Mutational analysis of a minibinder against an EssD-like domain protein

The binder covers a stretch of β-strand surface where exposed aromatic and aliphatic side chains lie among lysines and small polar residues. This surface belongs to a type VII secretion system protein EssD-like domain-containing protein from Sphingomonadales.

Target sequence: MRHVTRNGYDYEIDAGGRTRKVSGDLDTTQTPLRSRTAQVQAGGSDRRSSDDGGHYIAARFNGPTDAFNHFAQDANFNRGRYRALEDEWARDKKTGNSVFVKIMPVYKGTSQRPSSLNIWFTVNGHLKSAKLPNESGKIQHEK

Starting minibinder, 63 residues: MSDYYDSSDLVHEAIRAFKAKVGDDGSPDSREADRITLRFIRDELSADEAYEELRAVLAELDQ

Predicted structure:
Amino acid sequence: MRHVTRNGYDYEIDAGGRTRKVSGDLDTTQTPLRSRTAQVQAGGSDRRSSDDGGHYIAARFNGPTDAFNHFAQDANFNRGRYRALEDEWARDKKTGNSVFVKIMPVYKGTSQRPSSLNIWFTVNGHLKSAKLPNESGKIQHEK
Amino acid sequence: MSDYYDSSDLVHEAIRAFKAKVGDDGSPDSREADRITLRFIRDELSADEAYEELRAVLAELDQ
């Protein structure tokens, strides 16, 4: 397992180059930067034609442009549930709250495309969590 | 079967099981689960360590 820190975020990367963990305090004080190459190459041969080059830590949170901050992300997941969570974090940051996140992608076999994300986060120390499938779907109704 | 379980999935399931039994009620057991989870989030515990500690708290609740 390789450990890398970039832009205040800590990454764990396995021998196959797959990100296994990213964690850190969200930072909204920097100018966002993006890498088209990293976005296009995310997921390698396991990328689906309709995937986005998604970010584990969004550019608006000073997510690094390195390849290990990117994943082949279902476009519906990107624009739907994951975006909703990022918007929640952005609102929390805008109101002066501290937001710490930990993301652990889950893989099947040797795939370079995560099947889901396990996410834990704190807002001023209050714990929240979600398990988010990296799939198109109607989505969970509460119950 | 254990070869197919992801340790982060185990932590997620343990927290769900805990919340189903205790809720979010500020009790000593709820506070202990929160402490374990915070240590895990801050990388003070691995996923496997966090899972085992959460399991131990759950086991006490069944007594």

All structures and changes in binding described here come from computation, and none has been observed experimentally.

In helix 1 of the starting binder, Ser8, Asp9, Val11 and His12 meet the target around Asn118, Trp120 and Lys131. In helix 2, Asp34, Thr37 and Leu38 gather around target Leu127, while Phe40, Ile41 and Arg42 cover target Phe100, Lys102, Met104 and Trp120. Asp43, in the following loop, pairs with target lysines. Each step mutates the working design, meaning the best binder so far.

Step 1, p.Ser8Gly + p.Phe40Ile, is predicted to impair binding severely. Beforehand, Ser8 hydrogen-bonds to target Asn118, Phe40 makes a backbone hydrogen bond to target Lys102, and both lie against target Met104 and Trp120. The variant cannot be placed reliably, so its contacts are unknown. Removing either the hydroxyl or the aromatic ring could be costly, and neither mutation is kept.

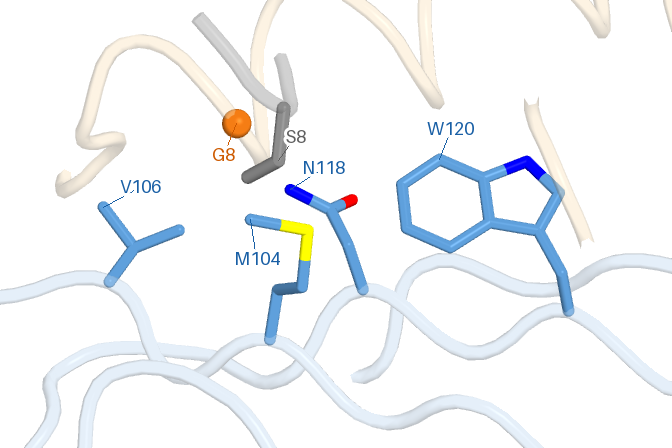
The p.Ser8Gly site, with the variant laid onto the earlier pose near target Met104, Asn118 and Trp120; close-ups show the old side chain in gray, the new in orange and target residues in blue. Only one of the repeated predictions is pictured each time, with dashes for its possible hydrogen bonds; a bond that most other predictions lack is treated as absent in the text.

Step 2, p.Arg16Gln + p.Ile41Val, is expected to enhance affinity. In helix 1, Arg16 has no stable partner, whereas Gln16 just grazes target Ser129. Val41 retains the contacts of isoleucine with target Phe100 and Trp120. Removing a positive charge near a lysine-bearing surface may help, as may a smaller side chain beside the rings, but neither mutation can be credited alone. Both enter the working design.

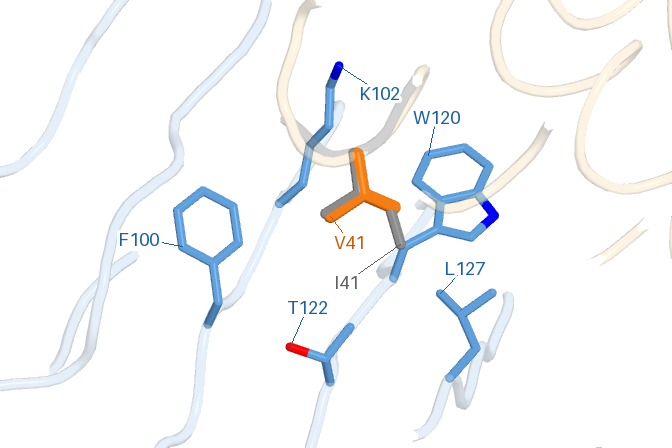
The p.Ile41Val mutation beside target Phe100, Trp120 and Leu127.

Step 3, p.Ser8Asn, gives a much poorer predicted binder. Asn8 still hydrogen-bonds to target Asn118 and touches Met104, but it loses the close fit of serine against Asn118 and Trp120. The longer amide probably suits this small space badly, and serine stays.

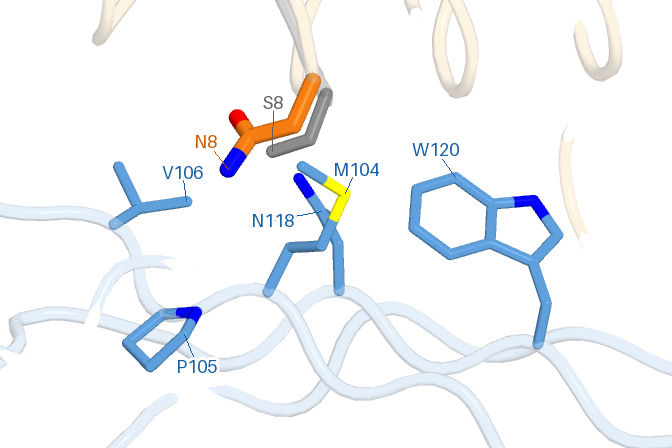
The p.Ser8Asn mutation with target Met104, Asn118 and Trp120.

In step 4, p.Asp9Leu + p.Asp43Phe is predicted to be very harmful. Asp9 normally touches target Val106, hydrogen-bonds to Asn118 and forms a salt bridge with Lys131. Binder Asp43 bridges target Lys21 and Lys102 and hydrogen-bonds to Ser23, although it also lies near the like charge of target Asp10. No dependable pose emerges for the variant. Hydrophobic side chains cannot supply these polar interactions, which is a likely cause, and the pair is discarded.

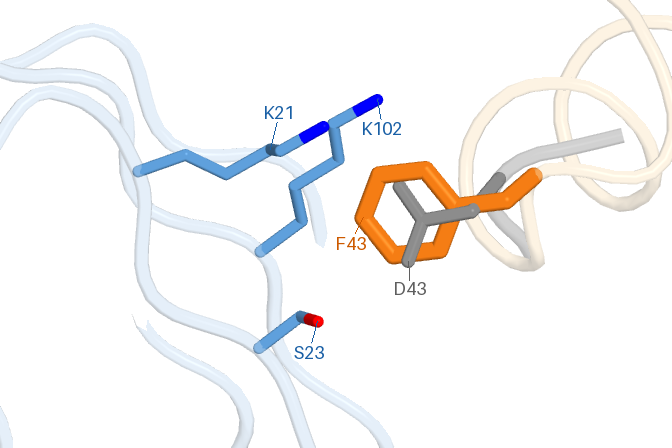
The p.Asp43Phe mutation near target Lys21, Ser23 and Lys102.

Step 5, p.Ser8Thr, is expected to reduce affinity sharply. Thr8 preserves the hydrogen bond to target Asn118 and the contacts with Met104 and Trp120, but no longer nestles against Asn118. Elsewhere, binder His12 reaches target Ala130, and binder Asp43 loses both its bond to target Ser23 and its proximity to Asp10. Threonine adds only a methyl group, so the result suggests little room for branching here. The mutation is dropped.

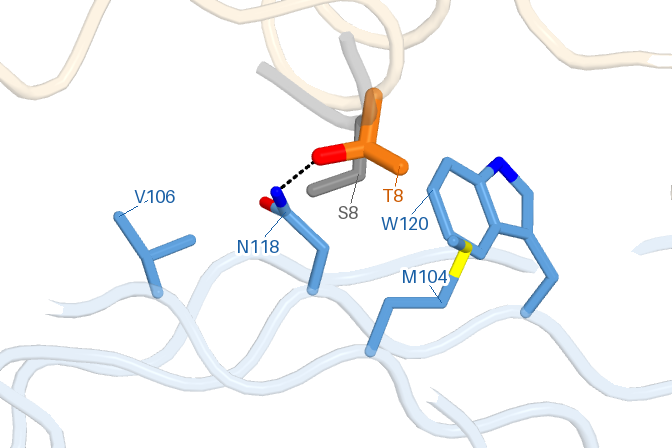
The p.Ser8Thr mutation among target Met104, Val106, Asn118 and Trp120.

With p.Phe40Leu + p.Asp43Leu, step 6 yields a far poorer predicted binder. Its position on the target is too uncertain to assign contacts. The pair removes the ring that lies against target Lys102, Met104 and Trp120, along with the carboxylate that engages Lys21 and Lys102. Either loss could account for the outcome, and the working design is unchanged.

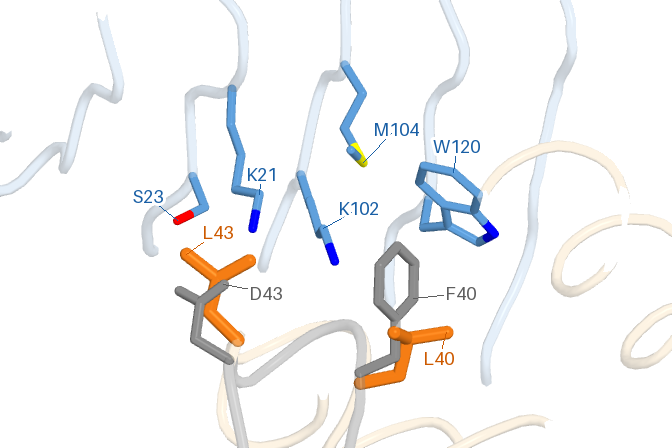
The p.Phe40Leu + p.Asp43Leu pair with target Lys21, Lys102, Met104 and Trp120.

Step 7, p.Phe40Tyr + p.Arg42Gln, is predicted to impair binding greatly. Tyr40 holds the backbone hydrogen bond and the contacts with target Lys102 and Trp120 but loses Met104, while Gln42 gives up the contact that arginine makes with target Phe100. Binder His12 and Asp43 shift their contacts as in step 5. Thinner coverage of the hydrophobic patch may be responsible, though the share of each mutation is unresolved. Neither is retained.

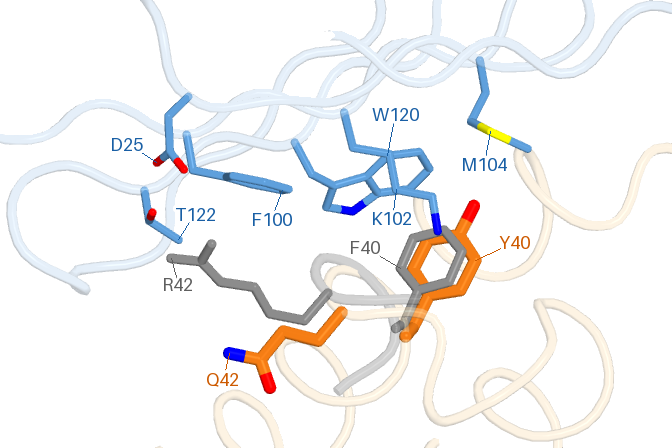
The p.Phe40Tyr + p.Arg42Gln pair with target Phe100, Lys102, Met104 and Trp120.

Step 8, p.Ile15Glu, is predicted to improve binding. Ile15, in helix 1, only brushes target Trp120 and Ser129. Glu15 hydrogen-bonds to both and also rests against Trp120. A carboxylate can accept hydrogen bonds from the indole NH and the serine hydroxyl, so the gain plausibly comes from satisfying polar groups that isoleucine cannot. Glu15 joins Gln16 and Val41 in the working design.

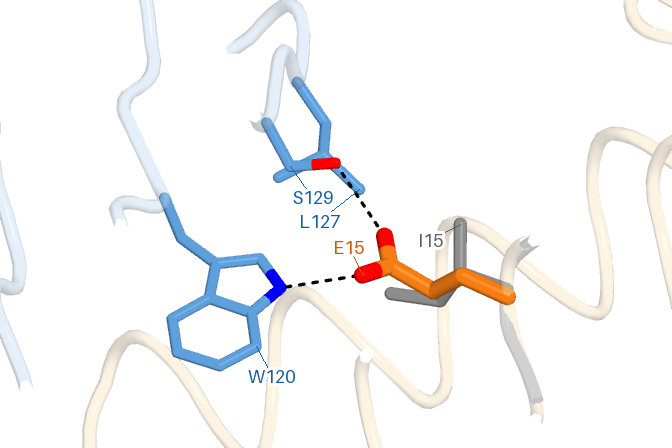
The p.Ile15Glu mutation beside target Trp120, Leu127 and Ser129.

In step 9, p.Glu60Arg is predicted to be harmless but brings no gain. Position 60 lies in helix 3, where neither side chain makes lasting contact with the target, which probably explains why a charge reversal matters so little. Glu60 stays.

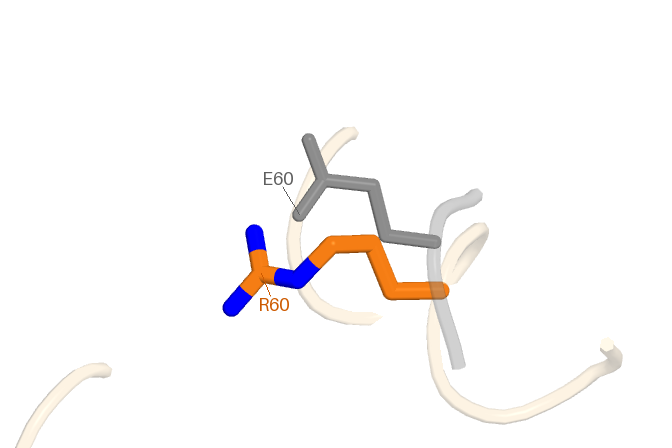
The p.Glu60Arg mutation, with no target residue near enough to draw.

Step 10, p.Thr37Val, leaves expected affinity about the same. Both residues lean on target Leu127 from helix 2. Valine has nearly the shape of threonine, with a methyl in place of the hydroxyl, so the hydroxyl appears dispensable for this contact. The mutation is not adopted.

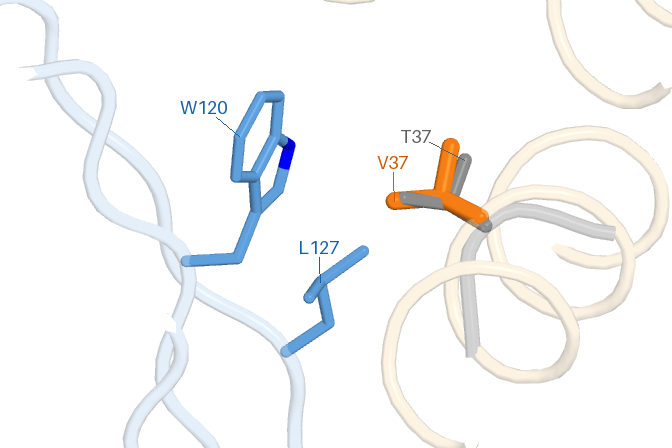
The p.Thr37Val mutation next to target Trp120 and Leu127.

Step 11 combines p.Ser8Asn + p.Thr37Val and is predicted to be strongly harmful. Both new residues keep the partners of the old ones, yet binder Asp6 loses touch with target Val106, and Glu15 no longer rests against target Trp120. Since p.Thr37Val alone is neutral, Asn8 is the likely cause, perhaps by nudging helix 1 out of position. The pair is rejected.

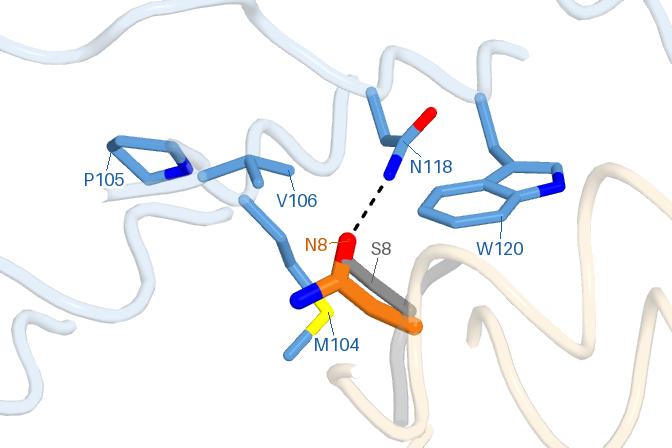
The p.Ser8Asn site with target Met104, Val106, Asn118 and Trp120.

Step 12, p.Ser2Glu, has no appreciable effect on predicted binding. Residue 2 lies in the N-terminal loop and has no steady target partner as either serine or glutamate. The working design keeps serine.

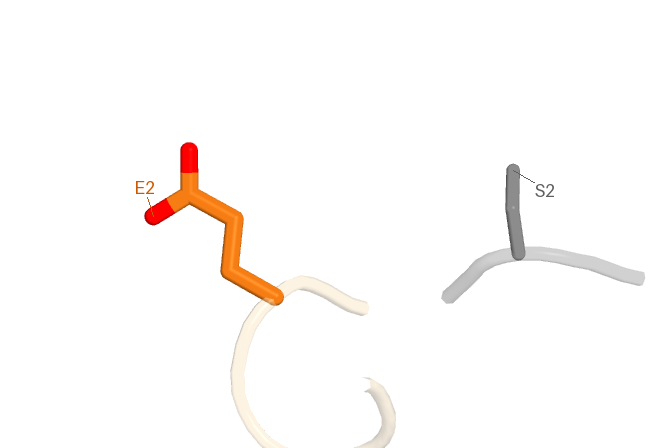
The p.Ser2Glu mutation, with the old binder laid onto the new pose and no target residue within drawing range.

In step 13, p.Val11Ile + p.Phe40Tyr is predicted to be harmless, without being helpful. Ile11 contacts target Trp120 as valine does. Tyr40 again keeps its interactions with target Lys102 and Trp120 and loses Met104. Tyrosine is therefore tolerable in this setting, which casts suspicion on p.Arg42Gln in step 7, although Ile11 or Glu15 could be compensating here. Neither mutation is carried forward.

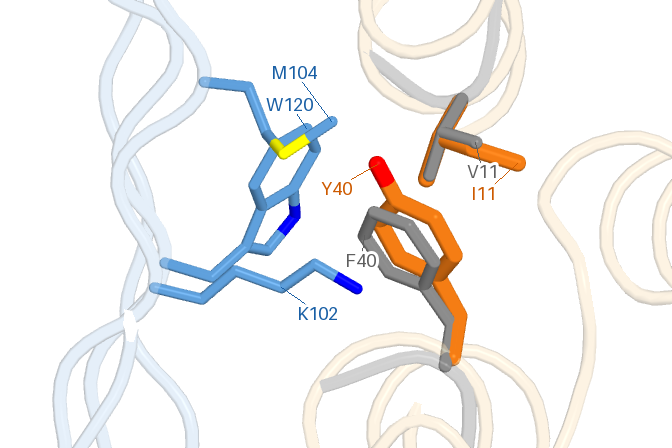
The p.Val11Ile + p.Phe40Tyr pair with target Lys102, Met104 and Trp120.

Step 14, p.Ser2Glu + p.Asp9Thr, gives a comparable predicted binder. Thr9 maintains the hydrogen bond to target Asn118, exchanges the Lys131 salt bridge for a hydrogen bond and loses Val106. Binder Glu2 now touches target Lys108, while Glu15 lies less closely against target Trp120. A neutral polar residue may thus suffice at position 9, unless Glu2 offsets a loss. The working design stands.

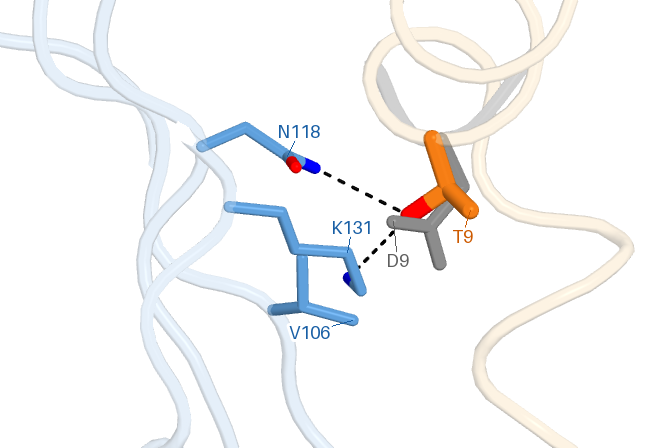
The p.Asp9Thr mutation near target Val106, Asn118 and Lys131.

Step 15, p.Ser2Glu + p.Ser8Asn, is expected to reduce affinity substantially. Glu2 finds no stable partner, and Asn8 retains the contacts of serine, but the packing of Asp6 against target Val106 and of Glu15 against target Trp120 disappears. The neutrality of p.Ser2Glu alone points to position 8, and both mutations are set aside.

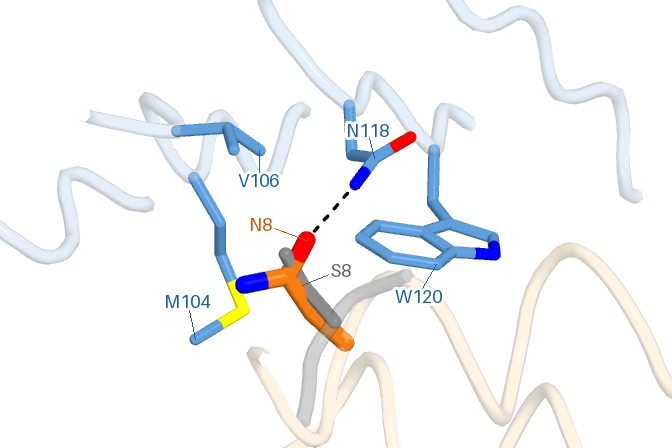
The p.Ser8Asn mutation alongside target Met104, Val106, Asn118 and Trp120.

Step 16 applies p.Ser8Asn by itself, now in the presence of Glu15, and is predicted to impair binding severely. Asn8 hydrogen-bonds to target Asn118 but fits less snugly against it, and Asp6 and Glu15 lose the same contacts as in step 15. Preserving a hydrogen bond seems insufficient when a larger side chain disturbs its neighbours. Ser8 remains.

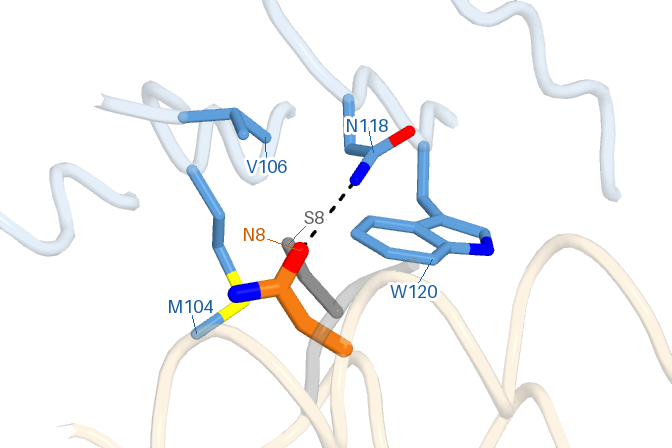
Target Met104, Val106, Asn118 and Trp120 around the p.Ser8Asn mutation.

In step 17, p.Met1Ser leaves predicted binding essentially unchanged. Neither residue engages the target consistently from the tip of the N-terminal loop, and the mutation is not kept.

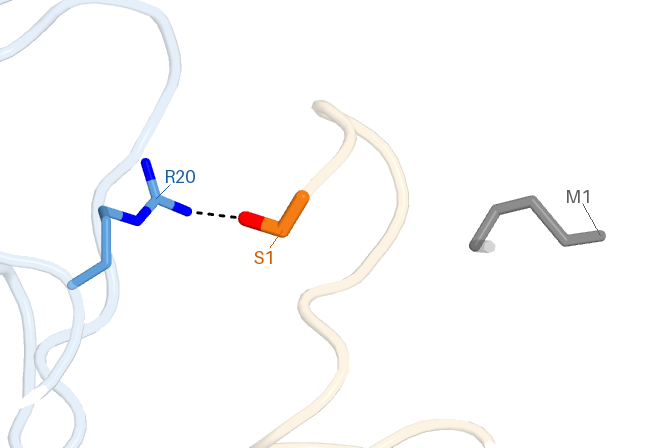
The p.Met1Ser mutation and target Arg20, with the old binder laid onto the new pose.

Step 18, p.Ser2Glu + p.Thr37Val, is expected neither to enhance nor to reduce affinity noticeably. Glu2 makes no lasting contact, and Val37 takes the place of threonine against target Leu127. The pair behaves like each mutation alone and is not adopted.

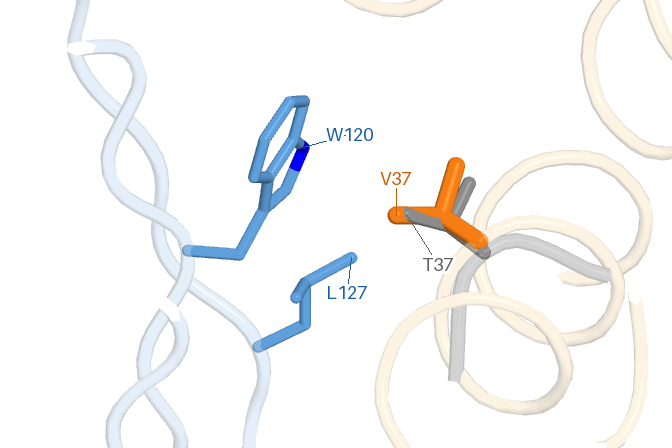
The p.Thr37Val site with target Trp120 and Leu127.

The best design overall is the product of step 8. It carries p.Ile15Glu + p.Arg16Gln + p.Ile41Val, is a better predicted binder than the start, and has a confidently modelled interface.

Final sequence: MSDYYDSSDLVHEAEQAFKAKVGDDGSPDSREADRITLRFVRDELSADEAYEELRAVLAELDQ

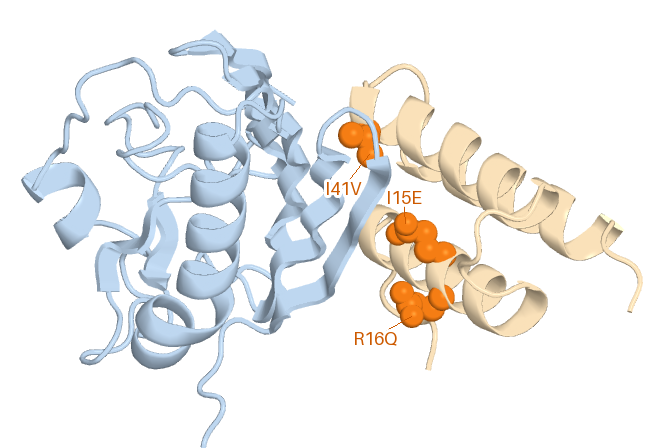
The whole final complex, with the target in pale blue, the binder in pale orange and side chains that differ from the start as orange spheres.

The predictions favor a binder that surrounds target Trp120 with closely fitted side chains and answers the nearby polar groups. In helix 1, they favor serine at position 8 against target Asn118, an aliphatic residue at 11, and glutamate at 15 to bond with target Trp120 and Ser129, the only gain traced to a single mutation. Position 9 suits a polar partner for target Asn118 and Lys131, either aspartate or possibly threonine. In helix 2, they favor an aromatic ring at 40, valine at 41 (tested together with Gln16), and threonine or valine at 37, which joins Asp34 and Leu38 around target Leu127. Arg42 against target Phe100 and Asp43 between target Lys21 and Lys102 appear worth preserving.

The clearest thing to avoid is a larger side chain at position 8. Glycine at 8, aliphatic residues at 40, hydrophobic replacements for Asp9 and Asp43, and glutamine at 42 also accompany large predicted losses, although each is tested only in a pair. The mutations tried at positions 1, 2 and 60 offer no predicted benefit.